Side-chain replacements in a nanobody against CPL3

The target was RNA polymerase II C-terminal domain phosphatase-like 3 (CPL3) from Arabidopsis thaliana. The modelled binding site spanned helices, strands and loops, with methionine, leucine and tyrosine side chains set among charged and polar ones.

Target sequence, possibly a single domain: FASQKLSLVLDIDHTLLNSAKFNEVESRHEEILRKKEEQDREKPYRHLFRFLHMGMWTKLRPGIWNFLEKASKLYELHLYTMGNKLYATEMAKLLDPKGVLFNGRVISKGDDGDPLDGDERVPKSKDLEGVMGMESSVVIIDDSVRVWPQHKMNLIAVERYLYFPCSRRQFGLLGPSLLEL

Starting nanobody: EVQLVESGGGLVQPGGSLTLSCAASGFTFSDYWLAWYRQAPGKKRELVAGIYSGGSTVYMDSVKGRFTISRDNAKNSVYLQMNSLRAEDTAVYYCARVESPYGEGFTDYWGQGTLVTVSS

Here is the predicted structure of the unmutated complex.
């Protein structure tokens, strides 16, 4: 018998990583980012990426590579984002370059909604409907509690990861971002 | 006001071609990702092709090699060239703008759709 694993549902943004479009980054910060990205390329595990084809920067949360390796031994991993499918696919490839962690278990909600229904143009919450396995054996890691109205007992809420200044402003936070420290 | 207006749909025989167009207005077109989606009767809407702000493209597997998405930032337009059409390509096709691809982001504006029917 293969060992039975619990399911681990991982949010992407502000949980595992932080992304910013090029036009959301000020010129002074872009200079800093380019230098950091060059230095990061020399490390065995990269954490800072400049994606010209998508027009964005992505910074991975410290410790993510070790976390994913260990979690994959204990859990069947799922990515679950309120972002759109194009982005979710790119981030899944980034986090799983060998294709051995998620095996297509990537759920994106940002493309959902009825174009003819104004109230449902934008999805507002996550649920476990698309996650295989028993609901009682699912663990959720997410920075946002409010997007899980029905599964709070399964949720491990984590501190929001905000690397870019624009991300801090998005949440109305004062003071420097991690990039600025 | 943001507007996306699709055109170019119609009836076509299997193996035929169509070009869908989407004219955009009300926003800085070059800053956004654009996409084509389709919805067949009784089915969930699905992504067909996307084009990033940097110009790179992504396709669902079933249309790869047959469909080409492109954008003309000077004309604020995105296109879907559909070749070698099959009956299963019959759907309403929607042009879409991606407001924010990440976080609590979403595809936020949709055109009204253009019907493509592939039938003998």
């Amino acid at each position: 018998f293969a060992s039975q694993k619990l399911s681990l549902v991982l949010d992407i943004d502000h949980t595992l990583l932080n992304s910013a479009k090029f036009n959301e980054v000020e010129s002074r910060h872009e200079e800093i980012l380019r230098k950091k990205e060059e230095q990061d390329r020399e490390k065995p595990y990269r954490h800072l990426f400049r994606f010209l084809h998508m027009g964005m920067w992505t910074k991975l949360r410290p410790g993510i590579w070790n976390f994913l390796e260990k979690a994959s031994k204990l859990y069947e991993l799922h990515l679950y984002t309120m972002g759109n499918k194009l982005y979710a696919t790119e981030m899944a490839k980034l986090l799983d370059p060998k294709g051995v962690l998620f095996n297509g278990r990537v759920i994106s909600k940002g493309d959902d909604g009825d174009p003819l229904d104004g109230d449902e143009r934008v999805p507002k919450s996550k649920d476990l409907e698309g996650v295989m396995g028993m609901e009682s054996s699912v663990v959720i890691i997410d920075d946002s509690v409010r997007v899980w109205p029905q599964h709070k007992m399964n949720l491990i809420a984590v501190e929001r990861y905000l690397y870019f200044p624009c991300s801090r402003r998005q949440f109305g936070l004062l003071g420097p971002s991690l990039l600025e420290l | 006001e943001v507007q996306l207006v699709e055109s170019g749909g119609g009836l076509v025989q299997p193996g035929g071609s169509l070009t869908l167009s989407c004219a955009a207005s009300g926003f800085t077109f070059s800053d956004y990702w654009l996409a084509w989606y389709r919805q067949a009767p009784g089915k969930k809407r699905e992504l067909v092709a996307g084009i990033y702000s940097g110009g790179s493209t992504v396709y669902m597997d079933s249309v790869k090699g047959r469909f080409t998405i492109s954008r003309d930032n000077a004309k604020n337009s995105v296109y879907l060239q559909m070749n070698s059409l099959r009956a299963e390509d019959t759907a309403v096709y929607y042009c879409a703008r991606v407001e924010s691809p990440y976080g609590e982001g979403f595809t936020d504006y949709w055109g009204q759709g253009t019907l493509v029917t592939v039938s003998s």

All effects on binding described here came from a model that predicts structures, as did the structures themselves, and none was measured in a laboratory. Each candidate was built from and compared with the best design so far, called the incumbent.

The replacement Y52L, in the binder's CDR2 loop, was predicted to be severely damaging. Tyr52 had rested against target His53, Met54, Leu86 and Glu90 and hydrogen-bonded to that glutamate. With leucine, the binder could not be placed reliably, perhaps because a smaller, branched side chain could not cover the same surface as an aromatic ring.

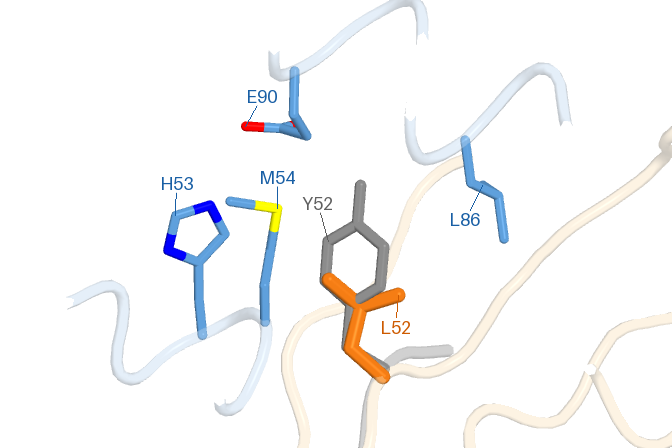
Y52L near target His53, Met54, Leu86 and Glu90, with the old side chain gray, the new one orange and target residues blue. Throughout, dashed lines are the polar contacts of just the one model drawn; some don't hold up in repeat predictions, and the text doesn't count them.

S100Y/P101S, in CDR3, was predicted to be damaging. Ser100 had lacked a steady partner, whereas tyrosine reached target Ser19, Lys21, Met56 and Tyr87. Ser101 gave up the proline's packing against target Tyr87, and binder Asp31 lost its hydrogen bond to target Asn23. This candidate alone could not show which replacement was responsible.

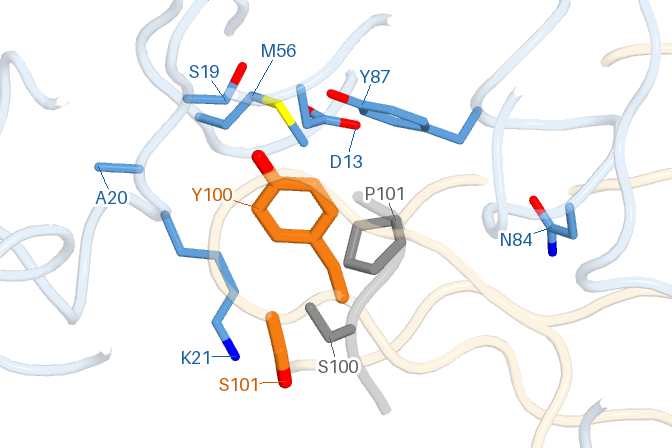
S100Y/P101S beside target Ser19, Lys21, Met56 and Tyr87.

For F106T, also in CDR3, the predicted effect was damaging. Phenylalanine had packed against target Val122, while threonine only grazed it and Met82. The backbone hydrogen bond between binder Thr107 and target Gly110 also disappeared, suggesting that the large ring helped seat this stretch of loop.

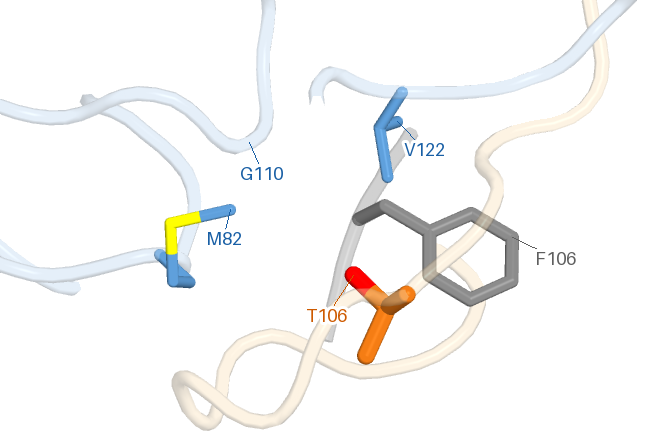
F106T with target Met82, Gly110 and Val122.

P101S alone was predicted to be advantageous and became the incumbent. Serine only brushed target Lys21 and Glu24, but the backbones of binder Gly103 and Asp31 gained hydrogen bonds to target Tyr87 and Lys21, respectively. Binder Tyr52 traded its bond with target Glu90 for one to the Leu86 backbone. Removing the rigid proline may have let CDR3 settle differently, outweighing lost contacts with target Asn23 and Asn84. The result also implicated Tyr100 in the earlier pair.

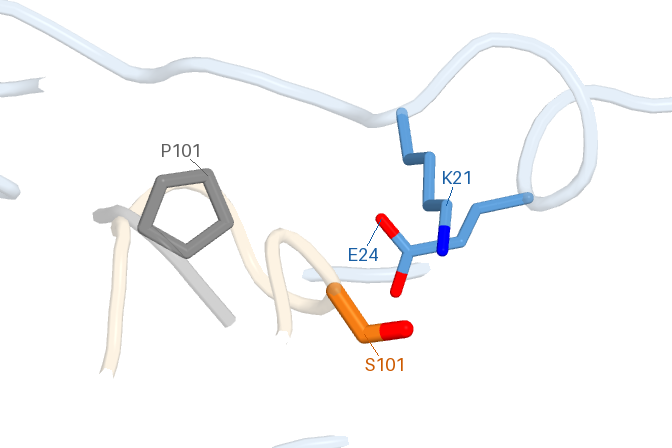
P101S near target Lys21 and Glu24, with the old binder laid onto the new pose.

S101D/G103N/G105S was predicted to be severely damaging. Both binder glycines had formed backbone hydrogen bonds, Gly103 to target Tyr87 and Gly105 to target Asn84, and the candidate yielded no trustworthy complex. Added side chains may have restricted the loop, or Asp101 may have been repelled by target Glu24, but these effects could not be separated.

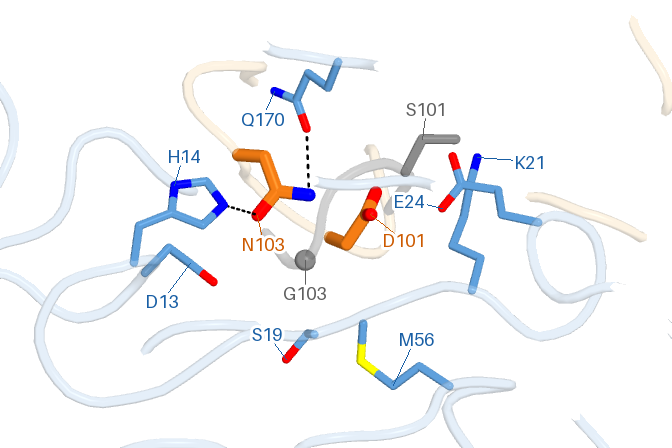
S101D/G103N near target Asp13, Lys21 and Glu24, with the old binder overlaid on the new pose.

In CDR2, G54Y was predicted to be damaging. Tyrosine leaned on target Gly55, but the glycine's backbone bond to target His53 vanished, as did the bond from binder Asp31 to target Lys21. A bulky ring possibly fitted this turn poorly.

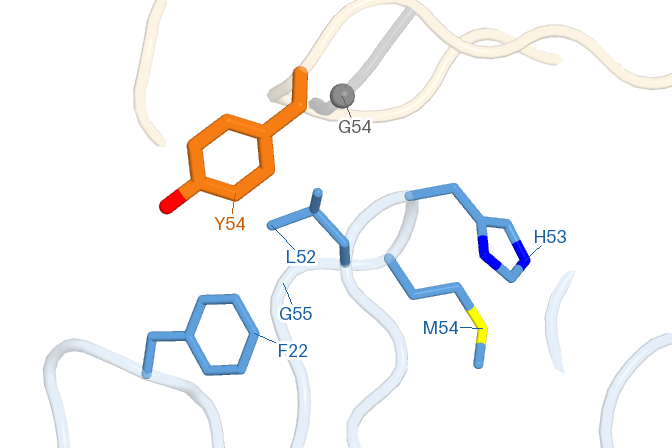
G54Y beside target His53, Met54 and Gly55.

Y102W was predicted to be tolerated, with no appreciable change, so the incumbent stayed. Either ring lay against target Gln170 while the residue's backbone bonded to target Glu24. The larger indole apparently offered little extra, even with new hydrogen bonds elsewhere.

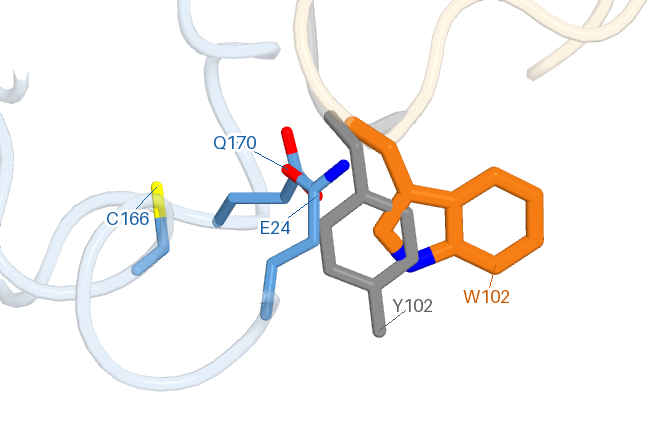
Y102W with target Glu24, Cys166 and Gln170.

The pair V98I/G105S came out as damaging in the prediction. Ile98 pressed against target Asn84 and Leu86, which valine had scarcely reached. Ser105 kept the backbone bond to target Asn84 and added contact with Tyr87. These fuller contacts did not explain the decline.

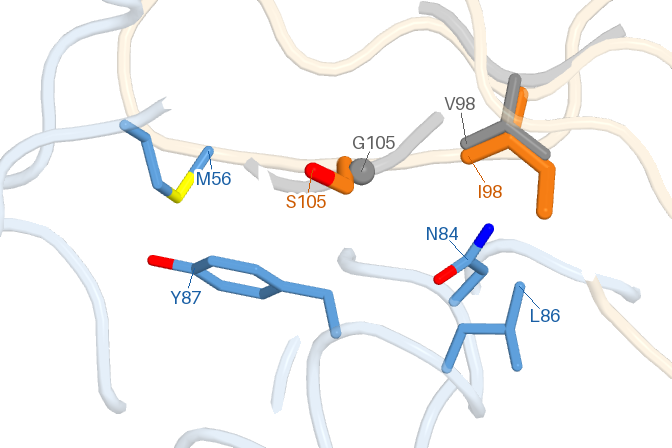
V98I/G105S among target Met56, Asn84, Leu86 and Tyr87.

S53T/V58Y/F106Y was predicted to be slightly advantageous, and all three replacements were carried forward. Thr53 hydrogen-bonded to the backbone of target Met54, where serine had made only glancing contact. Tyr58 extended the valine's packing from target Leu86 to Thr89, and Tyr106 sat more firmly on target Val122 than phenylalanine had in the incumbent. Each was a plausible contributor, but none was tested alone.

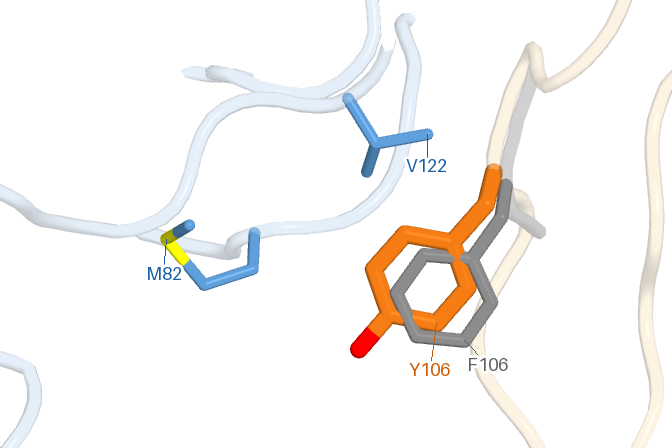
F106Y beside target Met82 and Val122.

T53S/S56D/M60D, predicted to be advantageous, became the next incumbent. Restored Ser53 kept the bond to target Met54, so that bond did not require threonine. Asp56 lay against target His53 as serine had. In the framework, Asp60 just reached target Lys85, whereas methionine had made no steady contact, and binder Glu104 gained a bond to the backbone of target Gly83. Negative charge near histidine and lysine may have helped, though no single replacement could be credited.

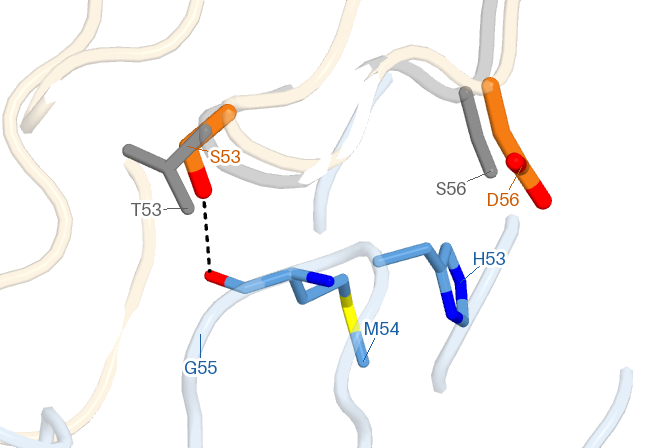
T53S/S56D with target His53, Met54 and Gly55.

A slightly damaging effect was predicted for S53T/Y102F. Phe102 preserved the tyrosine's contacts, but the hydrogen bond from position 53 moved from the backbone of target Met54 to that of His53, and binder Ser100 lost its packing against target Met56. Either shift might have accounted for the small cost.

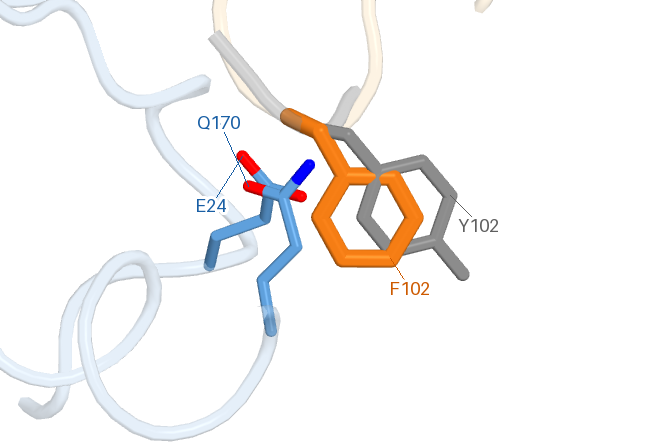
Y102F near target Glu24 and Gln170.

S100T was predicted to be tolerated, leaving the incumbent in place. Threonine met target Met56 just as serine had. Binder Asp31 and Glu104 gained contacts while binder Asp108 lost its bond to target Arg121, changes that may have offset one another.

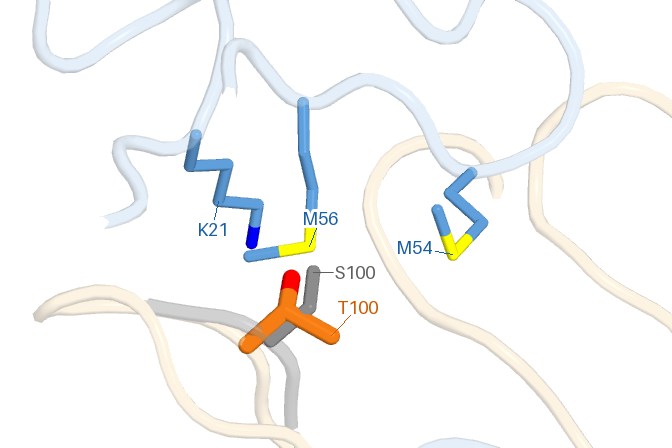
S100T beside target Lys21, Met54 and Met56.

The combination Y32D/Y58I/Y106S was predicted to be severely damaging. In CDR1, Tyr32 had only skimmed target Lys21, but binder Tyr58 had covered target Lys85, Leu86 and Thr89, and binder Tyr106 had rested on target Val122. No dependable arrangement emerged, plausibly because too much aromatic surface was removed at once.

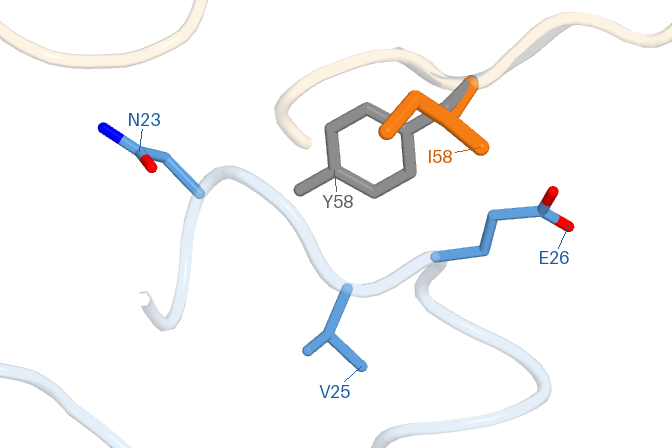
Y58I with target Asn23, Val25 and Glu26, with the old binder superimposed on the new pose.

G54E was predicted to be tolerated, about level with the incumbent, and was not kept. Glutamate packed against target His53 in place of the glycine's backbone bond. Binder Asp60 gained a salt bridge to target Lys85, while binder Asp31, Trp33 and Tyr52 each lost a contact. Since tyrosine had also removed that backbone bond, its penalty more likely reflected the ring's bulk or shape.

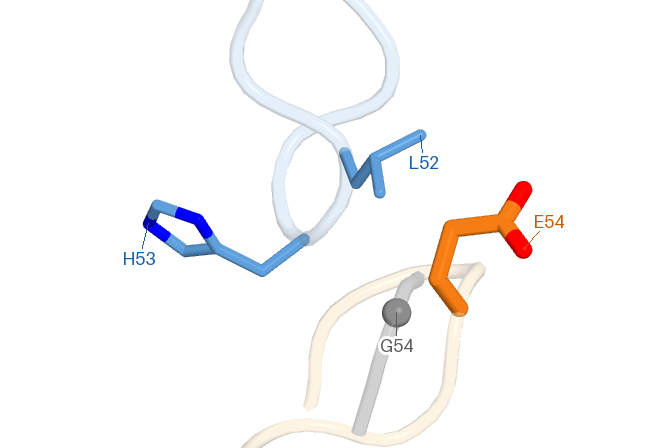
G54E next to target Leu52 and His53.

The best design carried S56D/V58Y/M60D/P101S/F106Y, together predicted to be strongly advantageous over the start.

Its sequence: EVQLVESGGGLVQPGGSLTLSCAASGFTFSDYWLAWYRQAPGKKRELVAGIYSGGDTYYDDSVKGRFTISRDNAKNSVYLQMNSLRAEDTAVYYCARVESSYGEGYTDYWGQGTLVTVSS

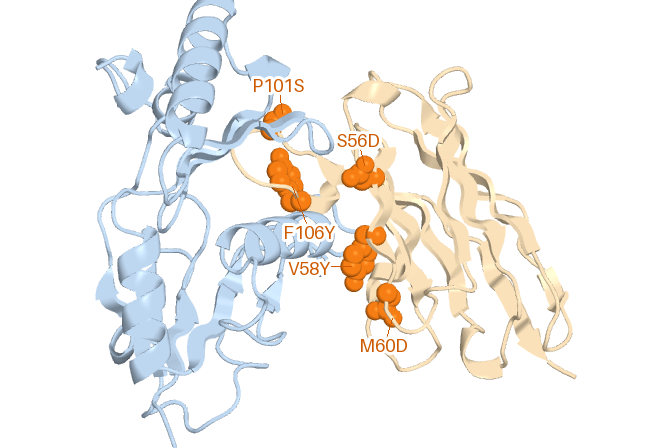
The whole final complex, with the target pale blue, the binder pale orange and side chains that differ from the start as orange spheres.

Overall, the predictions favored an aromatic surface of binder Trp33, Tyr52 and Tyr58 around target Leu86, with the first two also covering Met54. They favored a ring at binder position 106 against target Val122 and accepted tyrosine or tryptophan at 102. Binder framework residues Tyr37, Arg45 and Trp110 held the target loop from Asp111 to Pro115, although they, like Trp33, were never varied.

In CDR3, the predictions preferred a small side chain at 100 and serine over proline at 101, with glycines retained at 103 and 105 making backbone hydrogen bonds. Binder Ser53, Asp56 and Asp60 were favored as a group. The changes to avoid were tyrosine at 54 or 100, smaller nonaromatic side chains at 52 or 106, and combinations that replaced the CDR3 glycines, even when they added contacts.